The site on this gammaproteobacterial antibiotic biosynthesis monooxygenase poses a mixed chemical problem. Acidic, basic and greasy side chains lie close together along a helical surface that leads through a loop into a strand. A binder has to cover the nonpolar patches without stranding polar groups that would otherwise be satisfied by water.

Target sequence: MMISVFAVMIAKAGKKQQVLEIARANLNTVRAEQGCHEYRLVEDASDAGAFQKKLGEESFAFIEQWESMVALEAHLTTPHMQAYAKNTKDLLEDSAIYVMQSAD

Starting binder, a 120-residue nanobody (VHH): QVQLQESGGGLVQAGGSLRLSCAASGSISSNVFDGWYRQAPGKQRELLASINTSGKTNYADSVKDRFTISRDNAKNTVYLQINSLKPEDTAVYYCNSGQLEGSFYYEVYWGQGTQVTVSS

The two are predicted to dock like this:
Amino acid sequence: MMISVFAVMIAKAGKKQQVLEIARANLNTVRAEQGCHEYRLVEDASDAGAFQKKLGEESFAFIEQWESMVALEAHLTTPHMQAYAKNTKDLLEDSAIYVMQSAD
Amino acid sequence: QVQLQESGGGLVQAGGSLRLSCAASGSISSNVFDGWYRQAPGKQRELLASINTSGKTNYADSVKDRFTISRDNAKNTVYLQINSLKPEDTAVYYCNSGQLEGSFYYEVYWGQGTQVTVSS
């Protein structure tokens, strides 16, 4: 069963661009993982109007699709994800990870 | 801070079974997941089975009906029962454990591996 992930990263004040630089450097490596169907960085769109609920000025998110829970779990234990986590832990204030499956 | 030691590998004839053990010691904190992987020569390491803190298990399709992961919390040990073994199951088998450190950072610990060799 395909697994969708929405992972919000909340950087410490003034640290968002440093975290994004580290995240961008990791994108191609993650996209090459077996079972990775989508892995994208997103942030608040500018000028989206009153209906927009914002992630926040120091926040961004990952939009992910994994072919299975096993694929997602393997992703979390790769050396490049451990390196990402280690290099960003002191730059992040918090995160919120939503792991979702089809409701169709 | 966490040390993992696999045991239970060995040489077995096709159709046989083994029970692999992964004993954890050291500063075991908020365990997030435990998993069993294997790596055959010239191939990538693959996740076979996982178990989370609530006891929910997930299996790779290639082993779903033959392998069973379980955990004994009193012994801090995770098991992999591997049945109906085939020569293509020959590999080094590794366990790992994810331990939460803080609110959103986790460390992954790996064992050194145990060899499983399946003869025809």

Numbering runs sequentially along each chain and follows no antibody scheme. All structures and outcomes here are computed predictions, with no binding measurements behind them.

At the start, the binder's framework and its CDR1 and CDR2 loops face the target's helical stretch from Met69 to Thr77. CDR3 reaches from target Leu76 across the next helix to the strand at Asp94. Each candidate is made from the running best, initially the starting design, and compared with it.

## Candidate 1: Phe33Lys

Phe33Lys may render the binder far less potent than the running best, according to the prediction. Phe33, in CDR1, rests against target Thr77, whereas the lysine variant has no reliable placement on the target. A flexible, charged chain is probably a poor substitute for a ring covering the threonine. The edit is dropped.

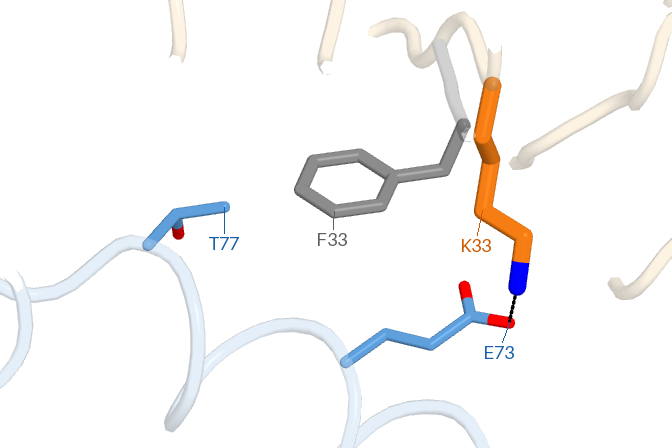
Phe33Lys near target Glu73 and Thr77, with the old side chain in gray, the new one in orange and target residues in blue. Dashes in these pictures mark polar contacts in a single prediction; the text counts only contacts that most of the models share.

## Candidate 2: Asn58His

Asn58His is classed as strongly affinity-reducing in the model. In CDR2, Asn58 lies against target Met69 and hydrogen-bonds to target Glu73. With histidine, the complex is too uncertain to read. The larger ring may not fit where the compact amide does, and Asn58 stays.

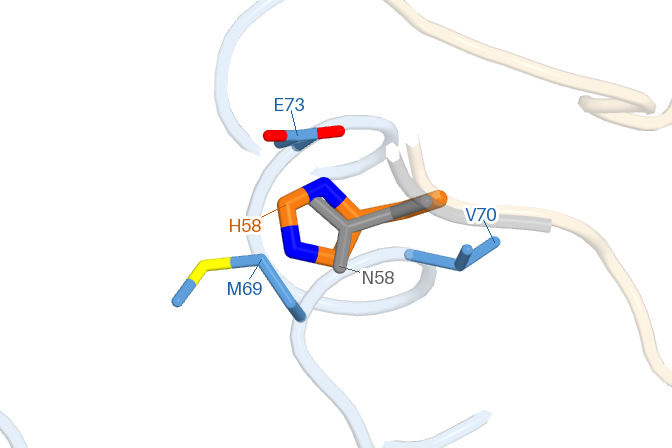
Asn58His beside target Met69, Val70 and Glu73.

## Candidate 3: Tyr105Glu and Val108Leu

When introduced together, Tyr105Glu and Val108Leu are predicted to impair binding severely. In CDR3, Tyr105 lies across target Ala85, Lys86 and Lys89, and Val108 meets target Thr77 and Gln82. The variant finds no dependable binding position. Glutamate might complement the lysines' charge, but it gives up a broad surface for their hydrocarbon stems, while leucine adds bulk. Either could be responsible, and neither is kept.

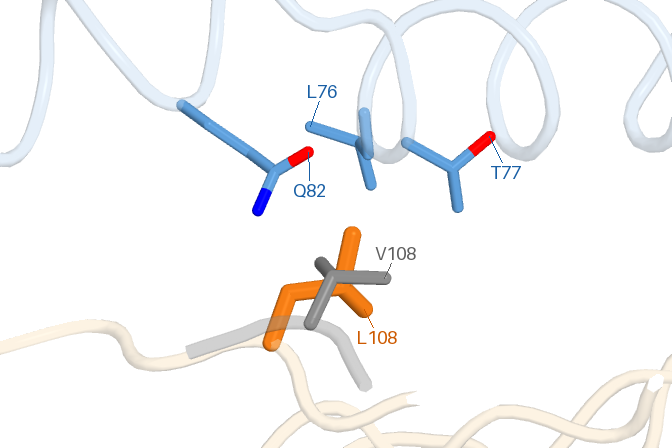
Val108Leu with target Leu76, Thr77 and Gln82.

## Candidate 4: Tyr106Arg

Applied to this binder, Tyr106Arg is predicted to be highly detrimental to binding. Tyr106, in CDR3, hydrogen-bonds to the backbone of target Leu76. Arginine can also donate hydrogen bonds, yet the model cannot place this variant with confidence. Exchanging a ring for a charge beside a leucine is a plausible cause. The edit is discarded.

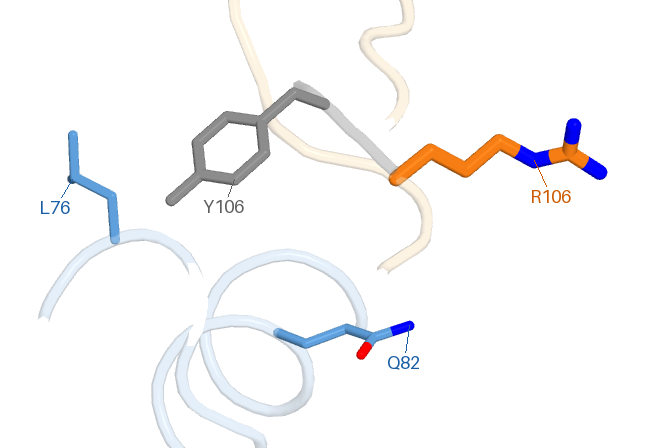
Tyr106Arg near target Leu76 and Gln82.

## Candidate 5: Ser50Ile and Tyr105Leu

Ser50Ile with Tyr105Leu may leave the binder much less potent, by prediction, than the running best. Isoleucine removes the CDR2 hydroxyl that bonds to target Glu73, and leucine replaces the ring spanning target Ala85, Lys86 and Lys89. No trustworthy complex emerges, and the two effects cannot be separated. Both edits are dropped.

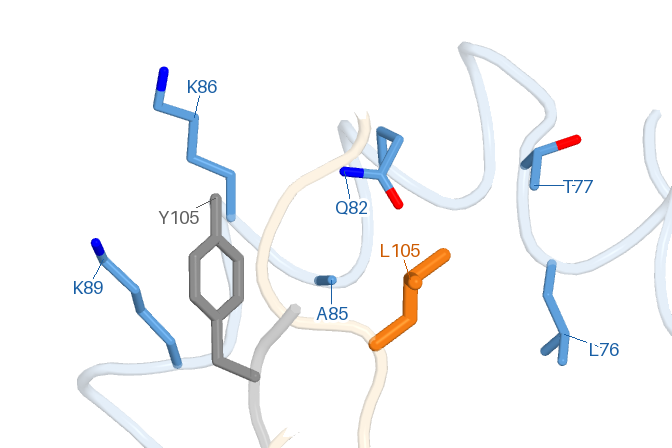
Tyr105Leu laid onto the earlier design's pose, with target residues including Ala85, Lys86 and Lys89.

## Candidate 6: Ser50Ala and Phe104Tyr

The pair Ser50Ala and Phe104Tyr is classed as sharply reducing predicted affinity. Alanine cannot keep the serine's hydrogen bond to target Glu73. Tyrosine adds a hydroxyl to the CDR3 ring that sits against target Leu92, Glu93 and Asp94. Although both changes are chemically small, the binding arrangement becomes uncertain, and neither can be singled out. The running best stands.

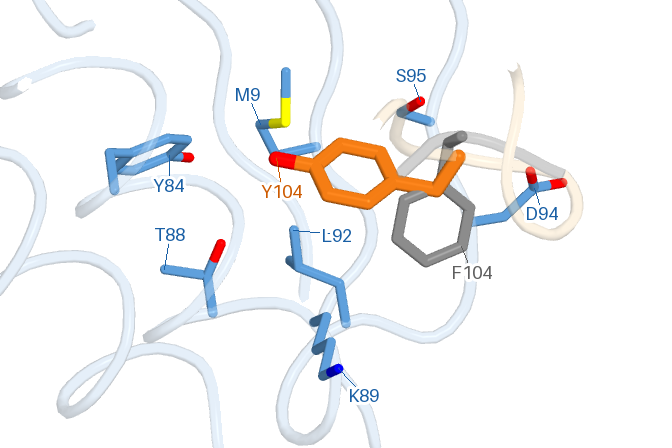
Phe104Tyr among target residues including Met9, Tyr84, Leu92 and Asp94.

## Candidate 7: Tyr106Asn

When introduced into this binder, Tyr106Asn greatly impairs modelled binding. Tyrosine's hydrogen bond to the backbone of target Leu76 gives way to a complex with no settled geometry. Asparagine, like arginine, is polar and lacks an aromatic ring, which suggests that hydrogen-bonding ability alone is not enough here. The edit is not kept.

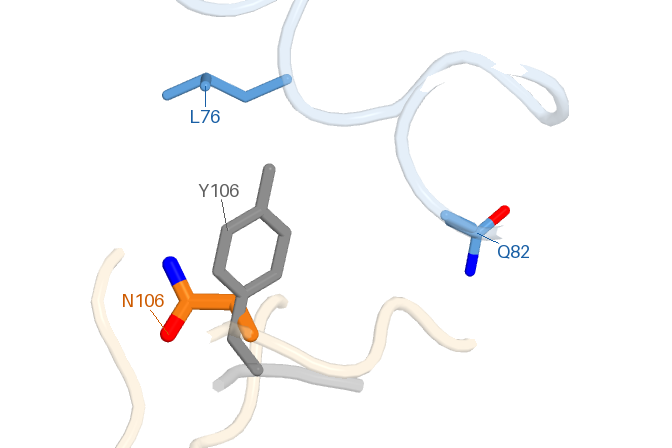
Tyr106Asn near target Leu76 and Gln82.

## Candidate 8: Ser50Val

Ser50Val is predicted to be detrimental to binding. The binder still docks, and Val50 touches target Glu73, but the serine's hydrogen bond is gone. Setting a nonpolar group against a carboxylate probably costs hydration without offering a polar partner in return. Ser50 remains.

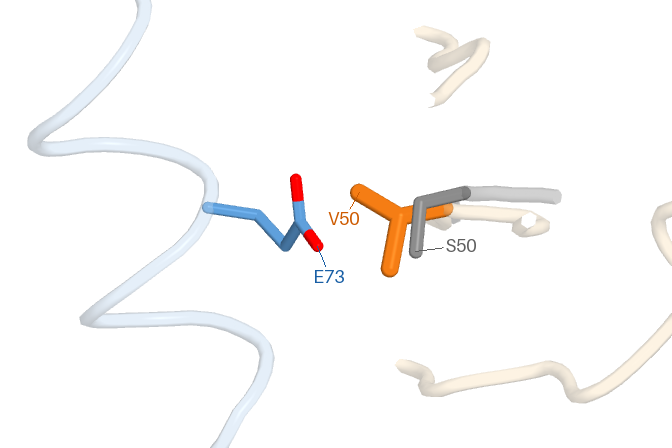
Ser50Val next to target Glu73.

## Candidate 9: Phe104Leu

Phe104Leu may leave the binder about as potent as the running best, the prediction indicates. Leucine keeps contact with target Leu92 and Asp94 and loses it with Glu93. A bulky aliphatic side chain therefore seems able to do most of the ring's work. With no clear gain, Phe104 is retained.

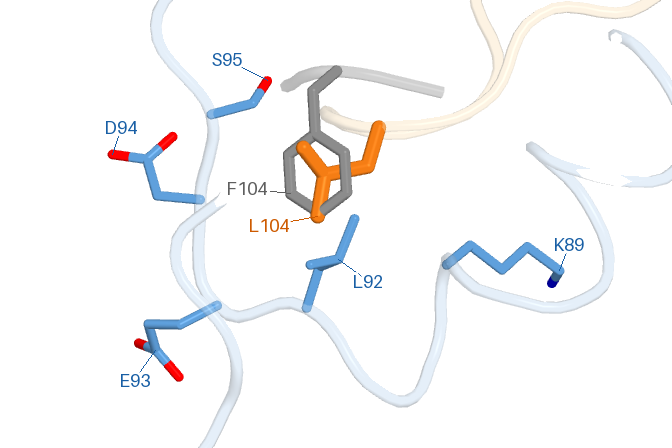
Phe104Leu with target Lys89, Leu92, Glu93, Asp94 and Ser95.

## Candidate 10: Asn58Trp

The model classes Asn58Trp as strongly affinity-reducing. Asparagine fits against target Met69 and Glu73, whereas the tryptophan variant cannot be positioned reliably. Together with the histidine result, this suggests that the spot has little room for a ring. The edit is dropped.

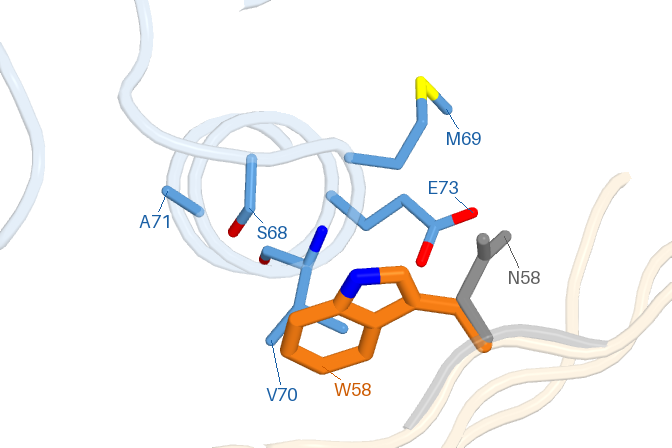
Asn58Trp laid onto the earlier design's pose, near target residues including Met69, Val70 and Glu73.

## Candidate 11: Phe104Arg and Tyr106Phe

Introduced together, Phe104Arg and Tyr106Phe impair predicted binding. Arg104 stays against target Leu92 and Glu93 and hydrogen-bonds to the Leu92 backbone, but no longer touches Asp94. Phe106 trades the tyrosine's hydrogen bond for nonpolar contact with target Leu76.

Elsewhere, binder Phe33 reaches target Leu76 and binder Ser103 forms hydrogen bonds with target Ser95, while binder Asn58 loses its bond to target Glu73. The new contacts do not add up to a better design, and the loss cannot be assigned to either edit. The pair is discarded.

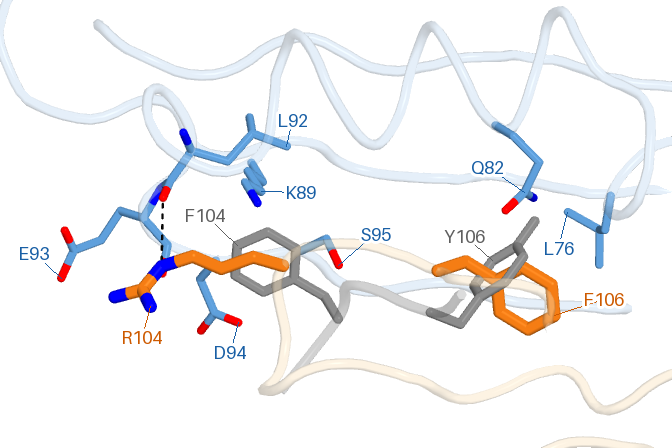
Phe104Arg and Tyr106Phe with target residues including Leu76, Leu92, Glu93 and Asp94.

## Candidate 12: Tyr59Trp and Tyr106Ser

Applied together, Tyr59Trp and Tyr106Ser are predicted to be very detrimental to binding. Tyr59, in CDR2, only grazes target Val70, while Tyr106 bonds to the backbone of target Leu76. The variant yields no credible complex. This fits the earlier losses on removing the ring at binder position 106, though the tryptophan may contribute. Neither edit is kept.

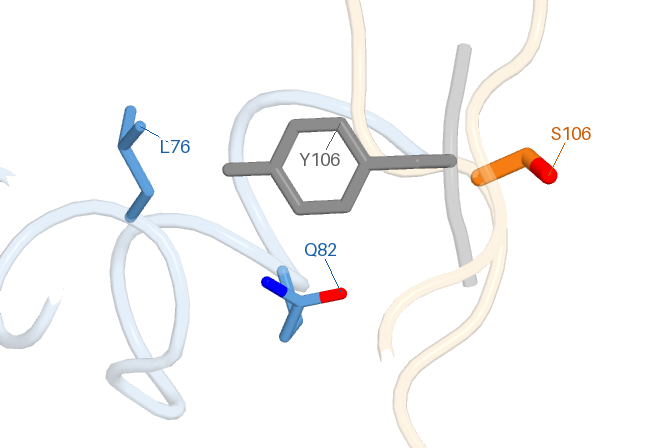
Tyr106Ser near target Leu76 and Gln82.

## Candidate 13: Tyr105Lys

Tyr105Lys may make the binder far less potent than the running best, in the model. The ring that covers target Ala85, Lys86 and Lys89 is lost, and docking becomes unreliable. Charge repulsion could play a part, but candidates carrying glutamate or leucine here, alongside other edits, also fare badly. Loss of the ring is the common thread, and Tyr105 stays.

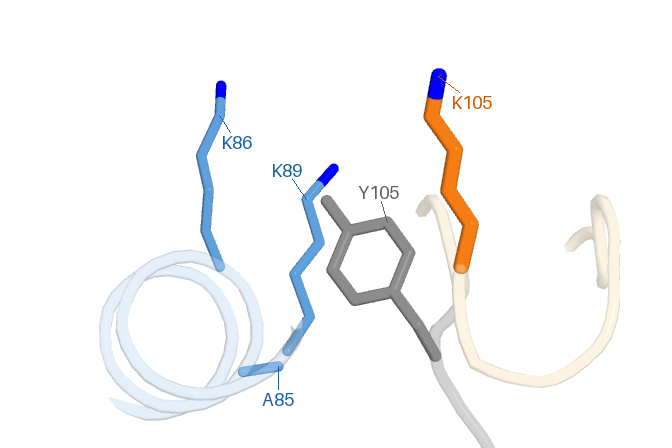
Tyr105Lys laid onto the earlier design's pose, beside target Ala85, Lys86 and Lys89.

## Candidate 14: Ser50Lys

Ser50Lys is classed as greatly lowering predicted affinity. Lysine could in principle replace the serine's hydrogen bond to target Glu73 with a salt bridge, but no well-defined complex results. The position probably needs a short polar group, which none of the replacements supplies. The edit is dropped.

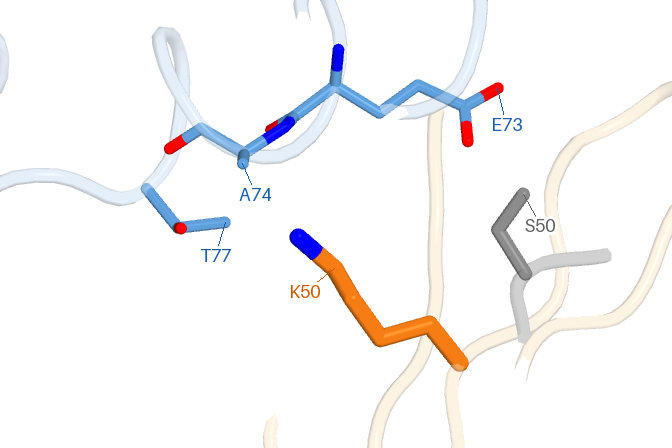
Ser50Lys with target Glu73, Ala74 and Thr77.

## Candidate 15: Lys56Thr and Tyr106Phe

When introduced together, Lys56Thr and Tyr106Phe improve predicted binding. CDR2 position 56 has no consistent target contact before or after. Phe106 gives up the hydrogen bond to the backbone of target Leu76 and gains no stable contact in its place.

The contacts do not explain the improvement, and neither edit can take the credit alone. The tyrosine hydroxyl does appear dispensable when the ring is preserved. Both edits enter the new running best.

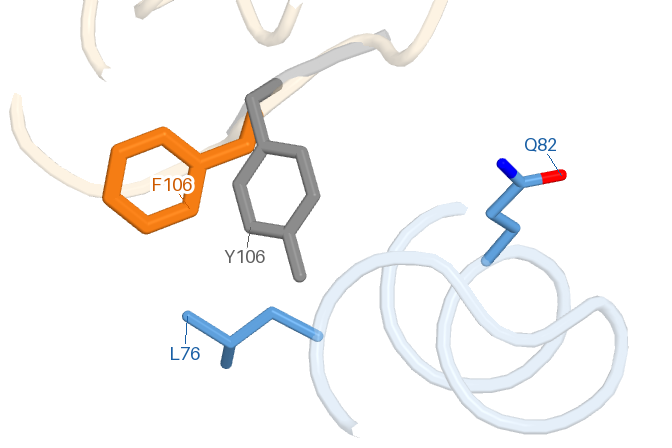
Tyr106Phe near target Leu76 and Gln82.

## Candidate 16: Asn58His

Applied to the updated binder, Asn58His is predicted to be highly detrimental to binding. This time the complex is readable: His58 keeps the contact with target Met69 but lacks the asparagine's hydrogen bond to target Glu73. A large loss in both backgrounds suggests that the ring suits this spot poorly, in shape or polar geometry. Asn58 is retained.

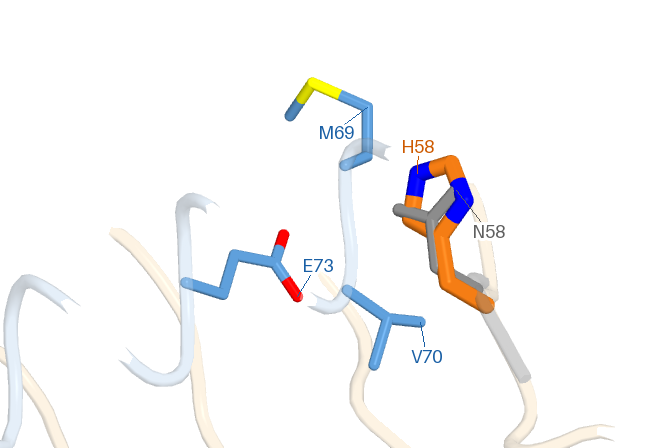
Asn58His in the updated binder, beside target Met69, Val70 and Glu73.

## Candidate 17: Thr53Asn

Thr53Asn may render the binder more potent than the running best, according to the prediction. Neither residue at this CDR2 position makes lasting contact with the target, so the contacts offer no explanation. An effect on loop shape is possible but unproven. The edit is carried forward.

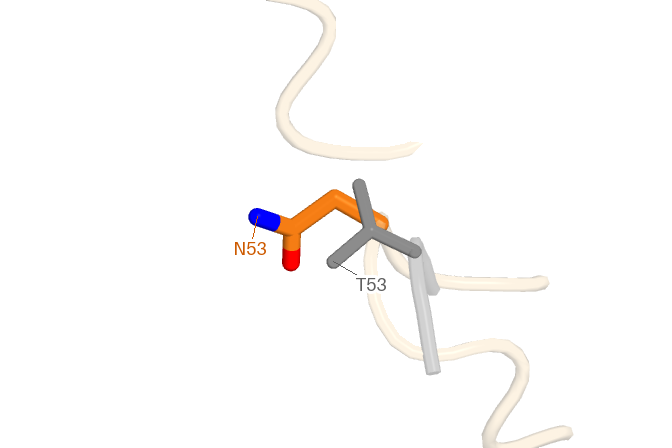
Thr53Asn, with no target residue close enough to be drawn.

## Candidate 18: Gly98Phe

Gly98Phe is classed as affinity-enhancing in the model. Glycine at the base of CDR3 makes no consistent target contact, whereas the new ring settles against target Leu76. Farther along the loop, binder Ser103 gains hydrogen bonds to target Asp94 and Ser95. The ring plausibly covers exposed leucine surface and may also help position CDR3 against the strand. The edit is kept.

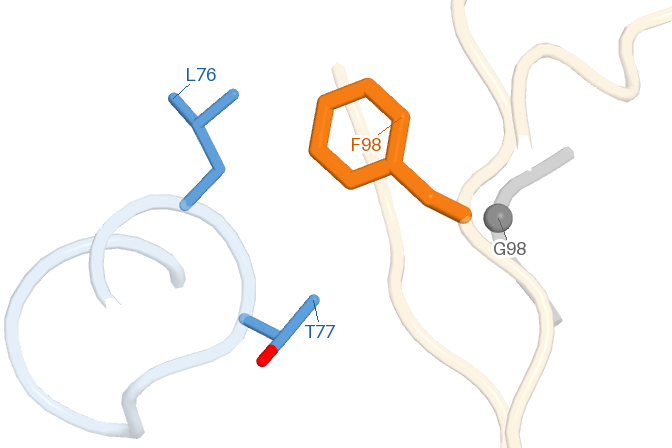
Gly98Phe with target Leu76 and Thr77.

## What the predictions favor

Candidate 18 is the best design overall. It carries Thr53Asn, Lys56Thr, Gly98Phe and Tyr106Phe, has a confidently modelled interface, and is predicted to bind far better than the start.

Final sequence: QVQLQESGGGLVQAGGSLRLSCAASGSISSNVFDGWYRQAPGKQRELLASINNSGTTNYADSVKDRFTISRDNAKNTVYLQINSLKPEDTAVYYCNSFQLEGSFYFEVYWGQGTQVTVSS

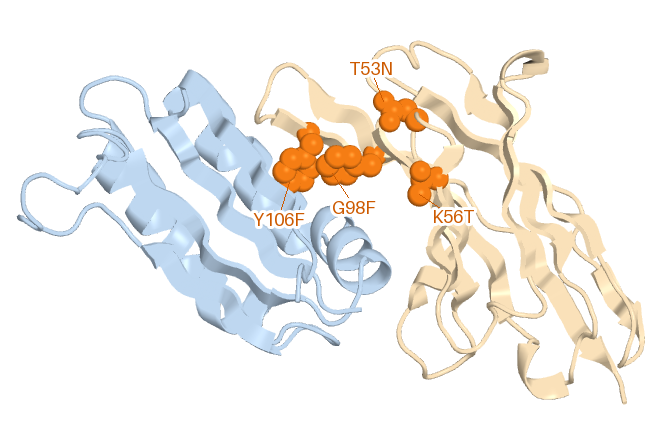
The whole final complex, with the target in pale blue, the binder in pale orange and side chains that differ from the start as orange spheres.

On the first helical stretch, the predictions favor binder rings at Phe33 and Phe98 against target Leu76, with Phe33 also covering Glu73 and Thr77. Target Glu73 appears to want a small hydrogen-bond donor, supplied by binder Ser50. Binder Asn58 is favored over the rings tried beside target Met69, even though its bond to Glu73 is absent from the final model. In the framework, Tyr37 bonds to target Thr77 and Leu47 covers target Val70, Glu73 and Ala74, though neither is varied.

Along CDR3, the predictions favor Tyr105 across target Ala85, Lys86 and Lys89, and an aromatic ring at 106, where phenylalanine finally lies against target Met81 and Ala85. Binder position 104 takes a bulky hydrophobe, phenylalanine or leucine, near target Leu92. Binder Ser103 provides polar links to target Asp94 and Ser95, while binder Val108 touches target Thr77 and bonds through its backbone to target Gln82.

The changes to avoid, by these predictions, are lysine at binder position 33, nonpolar or long side chains at 50, bulky rings at 58, and loss of the ring at 105 or 106. Despite the target's many charges, the predictions favor aromatic cover and small, well-placed polar groups over the charged replacements tried.